The target is a PqqD family protein from a Gammaproteobacteria bacterium.

Target sequence: MADYDLAMTVTRHIALSPKAICQEVHGEMVILDMESEQYFSLNEVGSKLWRLLESDSNLSLAIIGLLDQYEVEGNQLRRDVELLVAELISAGLVSESHVAN

Starting antibody Fv, numbered sequentially along each chain: VH: EVQLVESGGGLVQPGGSLRLSCATSGFNFSTYFMSWVRQAPGKGLVWIGEVSVSGDDANYTPSLKDQFTISRDNAKNTLYLQMNSLRAEDTAVYYCTRPGARFLDNYNGNKDYWGQGTLVTVSS VL: DIQMTQSPSSLSASVGDRVTITCRASQDISKYLNWYQQKPGKAPKLLIYYADKLASGVPSRFSGSGSGTDFTFTISSLQPEDIATYYCQQDYDSVYTFGQGTKLEIK

Computed backbone of the complex, before any changes:
């Protein structure tokens, strides 16, 4: 028997770390974490996501914004975003919080 | 250090079933998609499928969909592959993988991770 | 499914040679194409991702190029430790596929 809970949904928020140093290089965003000395680059789509999250931390709205701009399979985009967020959290470049709806 | 360790391989008769496990450590397992890849002896790599972070959704190579089920237990940091109705052609090394994000480069670490594999032999 | 066709299936070259392997996708996959190296008895190792980006710790003699349907993997100066089978793999759609592999031998 599968239990299904219709309880309150949550809104996921992705906050960018103020300690992350960002610079655009040749159309890709490069991010340096000053504490770990780790650095990353985001391709064009990843950079767009970062900018969307800068303006509004609501992850669902950022995904919708990407889907509106790119003709990409929605399941693939959601997978890409989840993996990106996981790596950014692991690196301390973003944090996730939830807001009850 | 990220570690992926497969287990549960061995000899199984045709028509039989087997469940493989992949024990993971060194990363937050519950936030990553996980996947399985196999390689028959002397043959190429075949992607089997992957499972979402919650385990609620999985995606498979279509020809394998009816035979294999990928699942996960986030409380145990373990990925599973249930294999049913096994045939000789399913003899292979089975690899657990953590795929990398397509949008991001981590210059100081690996993009994806692979286990060492576990051998499944389907023979009478 | 997106089919990936590698060429050649095998090749033999001398140390110091420039080696080229090609991969063709059955549809446009943009730059979502990876190259893996697999040595006997080992798991595959990612060398190139997003068609032309070098994975961490990979020697600069390895490179990739291409976009759309046609992709090239190059070893600029073959070394003895480069004996392996090389695979291309697309991660453009939700069902990933590998090429059949190219076995590289040193003569």
């Amino acid at each position: 028997m599968a239990d299904y809970d219709l309880a309150m949904t949550v809104t996921r928020h992705i906050a960018l770390s103020p300690k992350a140093i960002c610079q655009e290089v040749h159309g890709e965003m490069v991010i340096l974490d000053m504490e770990s000395e780790q650095y990353f680059s985001l391709n064009e789509v990843g950079s767009k996501l970062w900018r969307l999250l800068e303006s509004d931390s609501n992850l669902s709205l950022a995904i919708i914004g990407l889907l509106d701009q790119y003709e990409v399979e929605g399941n693939q985009l959601r997978r890409d975003v989840e993996l990106l967020v996981a790596e950014l959290i692991s690196a301390g470049l973003v944090s996730e919080s939830h807001v009850a709806n | 250090e990220v570690q992926l360790v497969e287990s549960g391989g061995g000899l199984v008769q045709p028509g039989g079933s087997l469940r493989l496990s992949c024990a993971t450590s060194g990363f937050n397992f519950s936030t990553y998609f996980m996947s399985w890849v196999r390689q028959a002896p002397g043959k190429g790599l075949v992607w089997i499928g992957e499972v979402s972070v919650s385990g609620d959704d999985a995606n498979y190579t279509p020809s394998l969909k009816d035979q294999f089920t990928i699942s996960r237990d986030n409380a145990k940091n373990t990925l599973y592959l249930q294999m049913n109705s096994l045939r000789a052609e399913d003899t292979a090394v089975y690899y657990c993988t953590r795929p990398g994000a397509r949008f991001l480069d981590n210059y100081n670490g690996n993009k994806d991770y692979w286990g060492q594999g576990t051998l499944v032999t389907v023979s009478s | 499914d997106i089919q990936m066709t590698q060429s050649p299936s095998s090749l033999s070259a001398s140390v110091g040679d420039r080696v080229t392997i090609t991969c063709r996708a059955s549809q446009d996959i943009s730059k979502y194409l990876n190259w893996y190296q697999q040595k006997p008895g080992k798991a595959p190792k990612l060398l190139i991702y997003y068609a032309d980006k070098l994975a961490s710790g990979v020697p600069s003699r390895f490179s990739g190029s291409g976009s759309g349907t046609d992709f090239t993997f190059t070893i600029s100066s073959l070394q003895p430790e480069d004996i392996a089978t090389y695979y291309c793999q697309q991660d453009y759609d939700s069902v990933y596929t590998f090429g059949q592999g190219t076995k590289l031998e040193i003569k």

Every structure and binding outcome here is computed, not measured.

What happens with histidine in place of heavy Tyr32, threonine in place of heavy Arg102 and phenylalanine in place of heavy Asp105? Predicted binding is reduced. In the parent, the best design so far, these residues respectively lie against the target's Ala86 and Glu87, form a salt bridge with its Asp80, and hydrogen-bond backbone to backbone with its Ser41. Threonine cannot keep the bridge, but the variant has no reliable placement to confirm a cause.

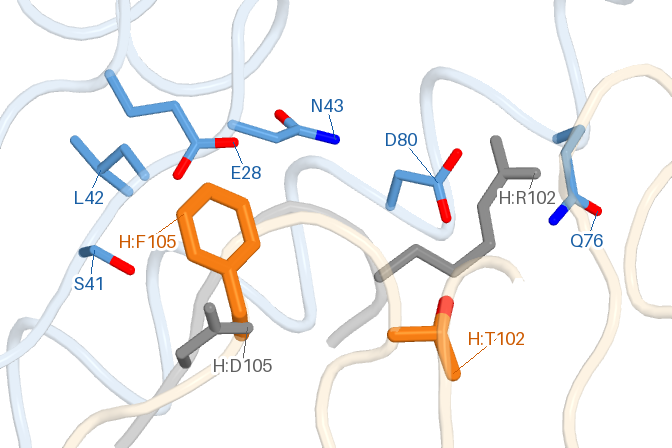
Heavy Phe105 and Thr102, overlaid on the parent's pose near target Ser41 and Asp80, with old side chains gray, new ones orange and target residues blue. In every panel, a dashed line is a polar contact in that particular model; a bond that most other predictions lack is treated as absent in the text.

How about phenylalanine in place of heavy Tyr32, tryptophan in place of heavy Leu104 and glutamate in place of light Tyr92? These edits reduce predicted binding. The bulky tryptophan gives up target Leu42 for Leu83, position 32 leaves target Ala86 and Glu87, and heavy Arg98 loses its salt bridge to that glutamate.

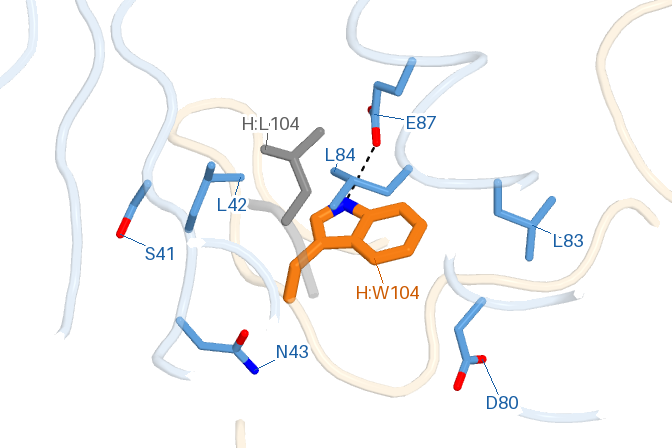
Tryptophan in place of heavy Leu104, near target Leu42, Leu83, Leu84 and Glu87.

What does histidine in place of heavy Arg98 do alone? Predicted binding is greatly reduced, and no dependable pose emerges. Histidine is shorter and mostly uncharged, so the likely cost is arginine's salt bridge with target Glu87.

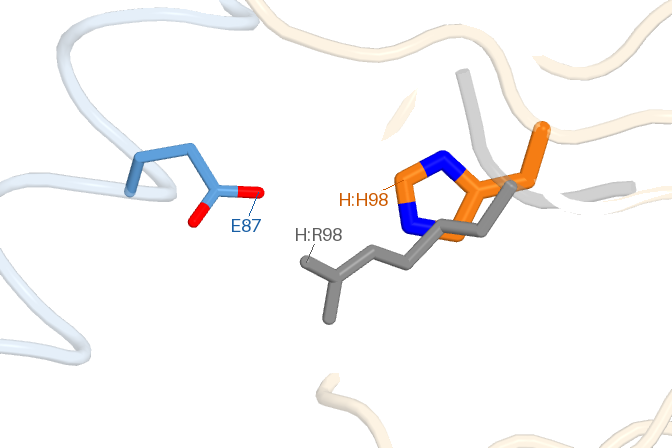
Histidine in place of heavy Arg98, near target Glu87.

What follows from glutamate in place of heavy Asp105 and tyrosine in place of light Asp93? Predicted binding is improved, and this becomes the parent. The longer glutamate keeps the backbone bond to target Ser41 and reaches Asn43, despite nearing the like-charged Glu28. The tyrosine rests against target Glu73, where aspartate only grazed Gln76. Either added contact could be responsible.

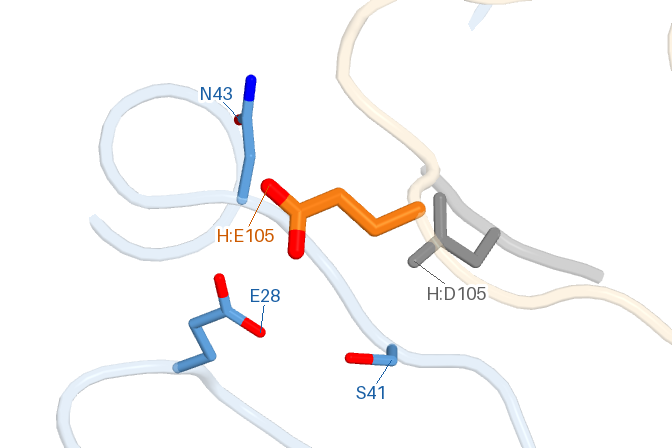
Glutamate in place of heavy Asp105, near target Glu28, Ser41 and Asn43.

How does the design respond to threonine in place of heavy Tyr32 and histidine in place of heavy Leu104? The result is greatly reduced predicted binding. The small threonine loses the ring's contacts with target Ala86 and Glu87, in a helix. Histidine hydrogen-bonds to that glutamate but brings a polar ring among the target's oily Phe40 and Leu84, and the heavy Arg98 bridge disappears.

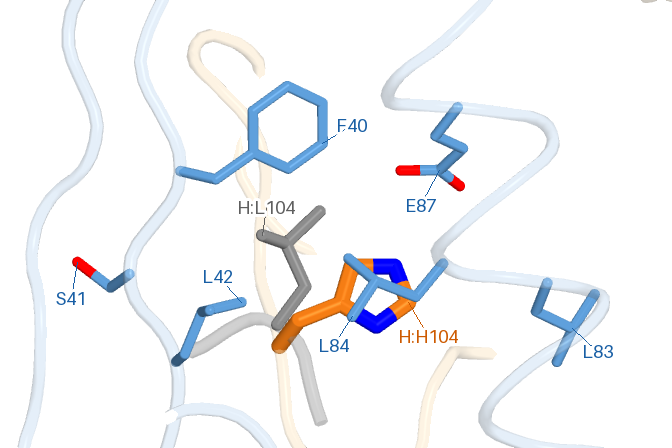
Histidine in place of heavy Leu104, near target Phe40, Leu84 and Glu87.

What about threonine in place of heavy Asn108 and glutamate in place of light Asp91? Predicted binding is sharply reduced, with no trustworthy pose. The old residues merely brush target Gln38 and Gln76, respectively, so their contacts do not explain the loss.

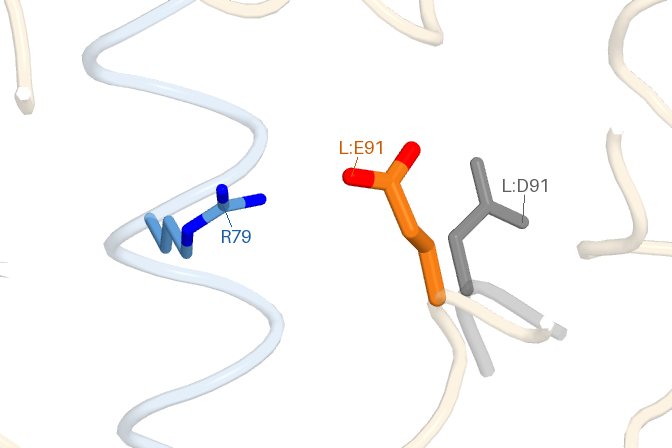
Glutamate in place of light Asp91, near target Arg79.

What comes of threonine in place of heavy Phe33, leucine in place of heavy Asn106 and phenylalanine in place of light Tyr92? Together they greatly reduce predicted binding. Leucine finds hydrophobic partners in target Phe40, Leu42 and Leu88, but threonine loses the ring's hold on target Arg79 and Glu82. The antibody moves, and heavy Arg102 parts from target Asp80.

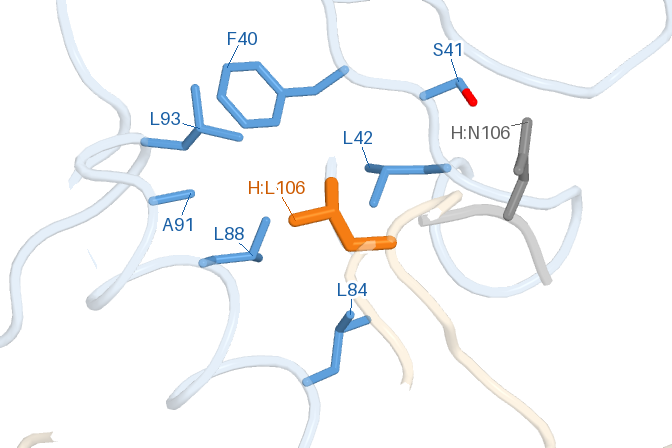
Leucine in place of heavy Asn106, near target Phe40, Leu42 and Leu88, with the parent overlaid on the new pose.

And arginine in place of heavy Phe33, isoleucine in place of heavy Leu104 and leucine in place of light Tyr92? Predicted binding is reduced. Isoleucine adds contacts with target Leu42 and Leu88, but position 33 leaves target Arg79 and Glu82, perhaps partly through repulsion between the arginines. In the altered pose, heavy Tyr32 also loses target Ala86 and Glu87.

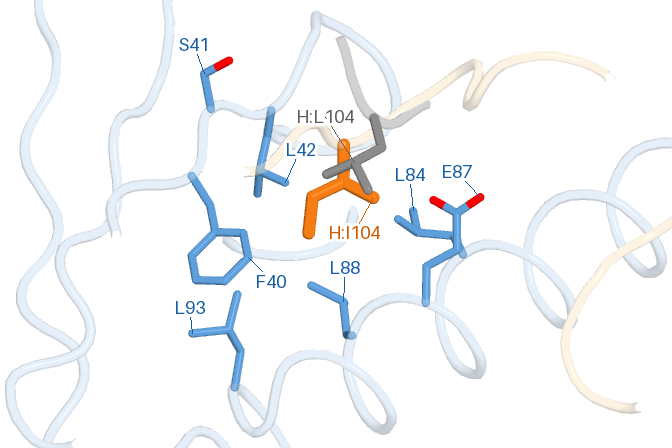
Isoleucine in place of heavy Leu104, near target Phe40, Leu42, Leu84 and Leu88.

What happens with phenylalanine in place of heavy Tyr32, glutamine in place of heavy Glu105 and asparagine in place of light Tyr92? Predicted binding is improved, and all three edits carry forward. Neutral glutamine hydrogen-bonds to target Glu28, where glutamate met a like charge. Phenylalanine stays against target Ala86 and Glu87 without tyrosine's hydrogen bond, while asparagine still just skims target Gln76. Light Tyr32 and Tyr50 also gain contact with target Asn43.

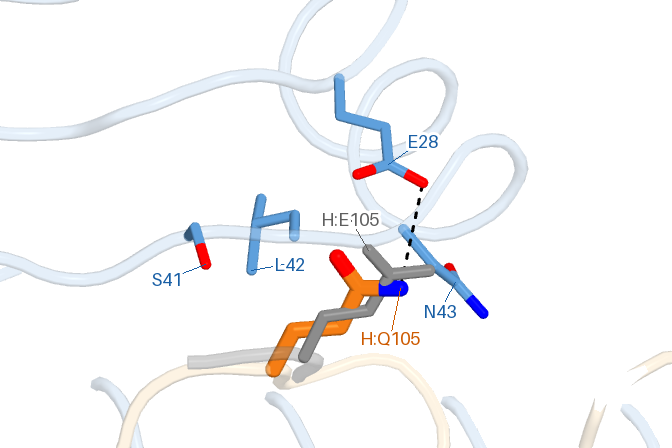
Glutamine in place of heavy Glu105, near target Glu28, Ser41 and Asn43.

What about aspartate in place of heavy Arg102, arginine in place of heavy Tyr107 and aspartate in place of light Tyr96? Predicted binding is greatly reduced, leaving the pose uncertain. An acid at 102 would face its former salt-bridge partner, target Asp80. The edits also remove the heavy tyrosine lying against target Glu87 and the light one that hydrogen-bonds to target Gln76 and Arg79.

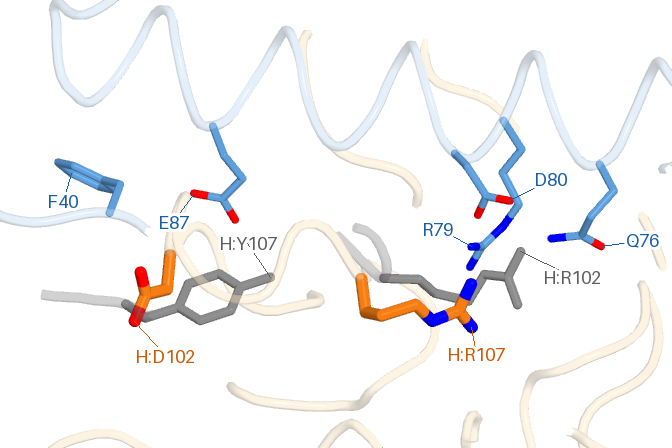
Heavy Arg107 and Asp102, overlaid on the parent's pose near target Glu87 and Asp80.

What does glutamate in place of heavy Gln105 do by itself? It reduces predicted binding. The backbone bond to target Ser41 survives, but the hydrogen bond to target Glu28 gives way to neighboring negative charges. Since the side chains are nearly the same shape, charge is the likely reason.

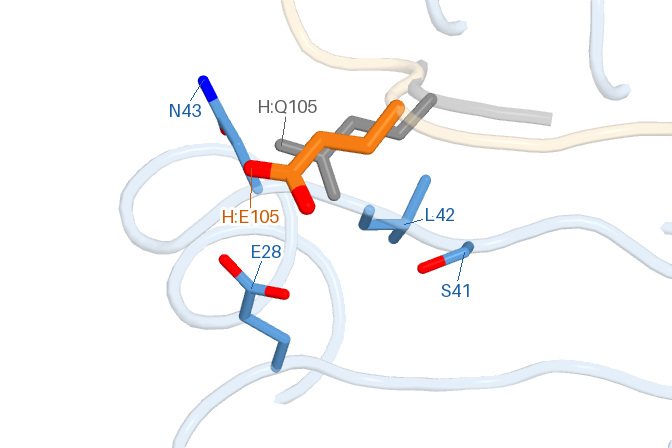
Glutamate in place of heavy Gln105, near target Glu28 and Ser41.

How do tyrosine in place of heavy Asp56 and histidine in place of heavy Phe103 fare? Predicted binding is much reduced, and the antibody cannot be placed reliably. The aspartate has no consistent partner, whereas the phenylalanine nestles among target Asn43, Val45, Gly46, Leu77, Asp80 and Leu84. A polar ring probably suits that largely hydrophobic pocket poorly.

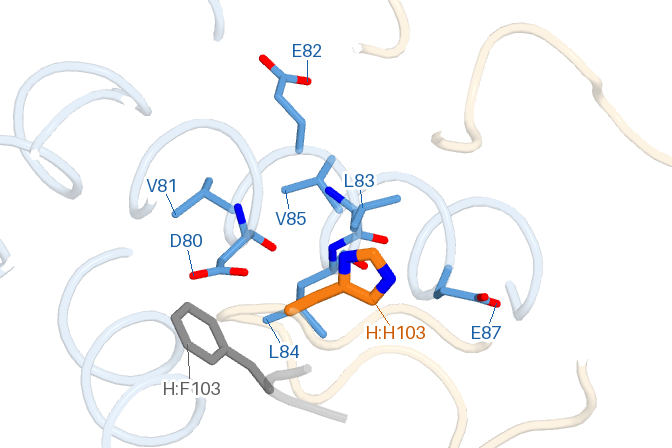
Histidine in place of heavy Phe103, overlaid on the parent's pose near target Asp80 and Leu84.

What follows from aspartate in place of heavy Asn106 and tryptophan in place of light Tyr96? Again predicted binding is greatly reduced, without a credible pose. Asparagine hydrogen-bonds to the backbone of target Tyr39, and aspartate lacks its donor group. Tryptophan lacks the hydroxyl that tyrosine can offer target Gln76 and Arg79. Either loss could matter.

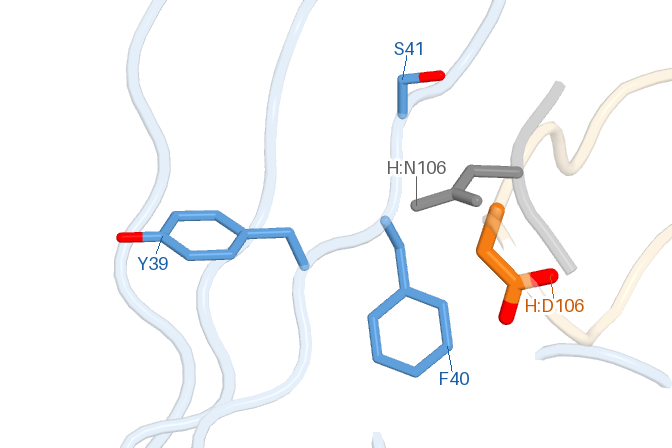
Aspartate in place of heavy Asn106, near target Tyr39, Phe40 and Ser41.

And methionine in place of heavy Leu104, arginine in place of heavy Gln105 and aspartate in place of heavy Asn108? This trial greatly reduces predicted binding. Methionine reaches target Leu88 and Ala91 but leaves Leu84. Arginine, despite its opposite charge, forms no bridge with target Glu28, and aspartate scarcely meets target Gln38. The antibody settles differently, with heavy Phe32 off its helix contacts.

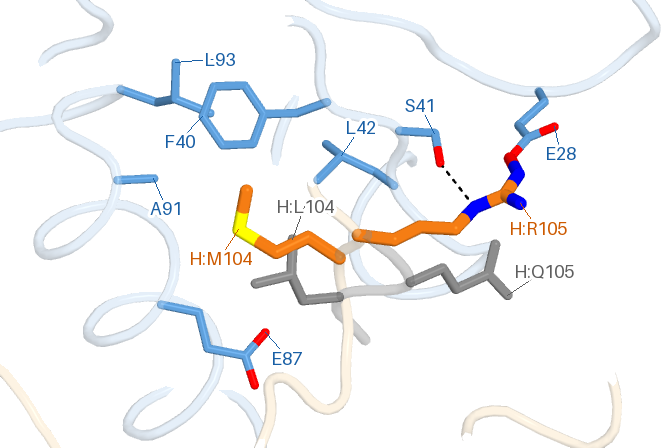
Heavy Met104 and Arg105, near target Glu28, Phe40, Leu42 and Ala91.

What comes of histidine in place of heavy Phe103 and asparagine in place of heavy Tyr107? Predicted binding is strongly reduced, and the binder is displaced. Histidine hydrogen-bonds to target Gln76 and Asp80 but abandons Val45, Gly46, Leu77 and Leu84. Asparagine trades target Glu87 for backbone bonds to target Tyr39 and Ser41. The new polar bonds apparently cannot make up for the lost packing.

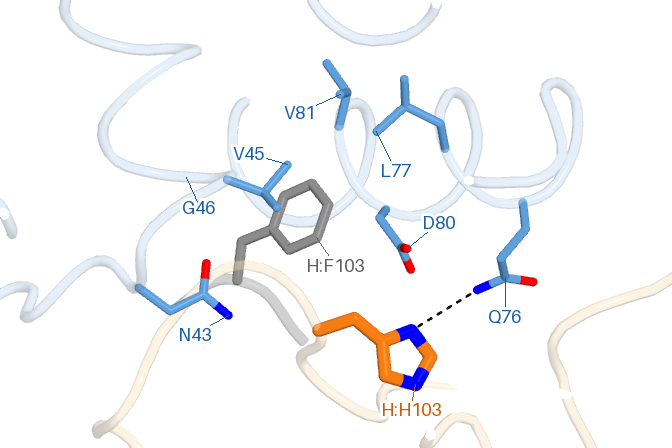
Histidine in place of heavy Phe103, near target Val45, Gln76, Leu77 and Asp80.

What does lysine in place of heavy Arg102 do? Predicted binding is improved, and the edit joins the parent. Lysine keeps the salt bridge to target Asp80 and lies snugly against it, without arginine's close approach to the positive target Arg79. Relief of that repulsion plausibly explains the gain, and heavy Pro99 also regains target Leu83.

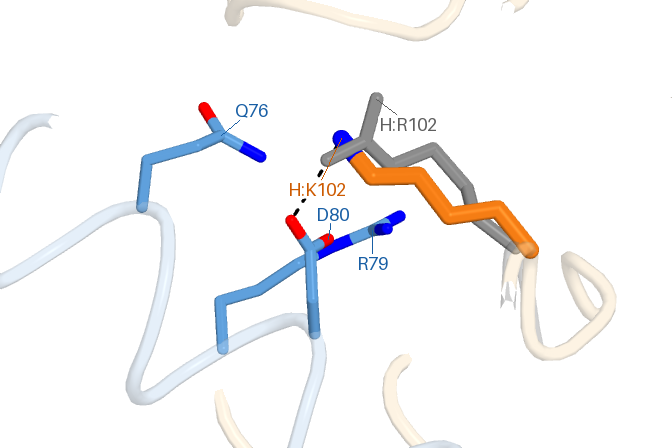
Lysine in place of heavy Arg102, near target Arg79 and Asp80.

What happens with glycine in place of heavy Phe32 and leucine in place of light Tyr93? They reduce predicted binding. Leucine sits closer to target Gln76 than tyrosine did, but glycine has no side chain to cover target Ala86 and Glu87. The antibody repositions, and heavy Arg98 loses its bridge.

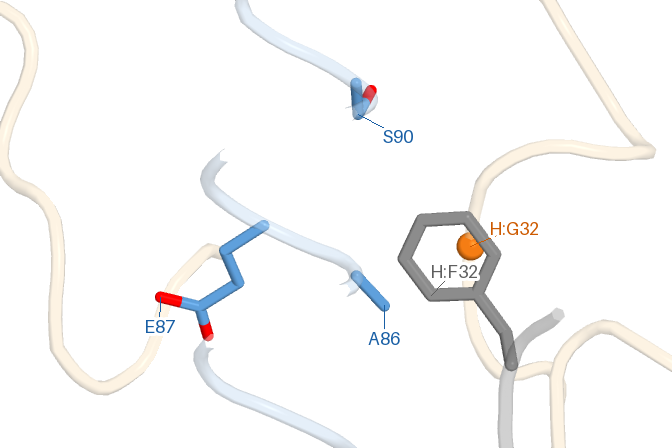
Glycine in place of heavy Phe32, near target Ala86, Glu87 and Ser90.

The best design overall carries heavy Phe32, Lys102 and Gln105 with light Asn92 and Tyr93. Its predicted binding is greatly improved over the start, and its interface is confidently modelled.

Final sequence: VH: EVQLVESGGGLVQPGGSLRLSCATSGFNFSTFFMSWVRQAPGKGLVWIGEVSVSGDDANYTPSLKDQFTISRDNAKNTLYLQMNSLRAEDTAVYYCTRPGAKFLQNYNGNKDYWGQGTLVTVSS VL: DIQMTQSPSSLSASVGDRVTITCRASQDISKYLNWYQQKPGKAPKLLIYYADKLASGVPSRFSGSGSGTDFTFTISSLQPEDIATYYCQQDNYSVYTFGQGTKLEIK

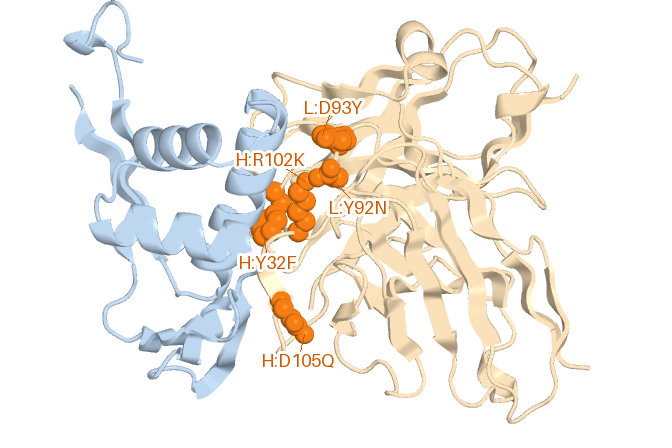
The final complex, with the target pale blue, the binder pale orange and side chains that differ from the start as orange spheres.

Against this target, the predictions favor a hydrophobic center on the third heavy-chain loop: heavy Phe103 among target Val45, Leu77 and Leu84, and heavy Leu104 against target Phe40 and Leu42. Around it they favor aromatic rings at heavy 32 and 33 along the target's helix, and light Tyr96 bonding to target Gln76 and Arg79. That support comes from contacts and combined edits.

Single edits give firmer predictions: arginine at heavy 98 for target Glu87, lysine at heavy 102 for target Asp80, and glutamine at heavy 105, whose backbone pairs with the target's strand at Ser41. The predictions discourage acids facing target Glu28 or Asp80, polar rings in the hydrophobic center, small residues at heavy 32 or 33, and new contacts gained at the expense of these anchors.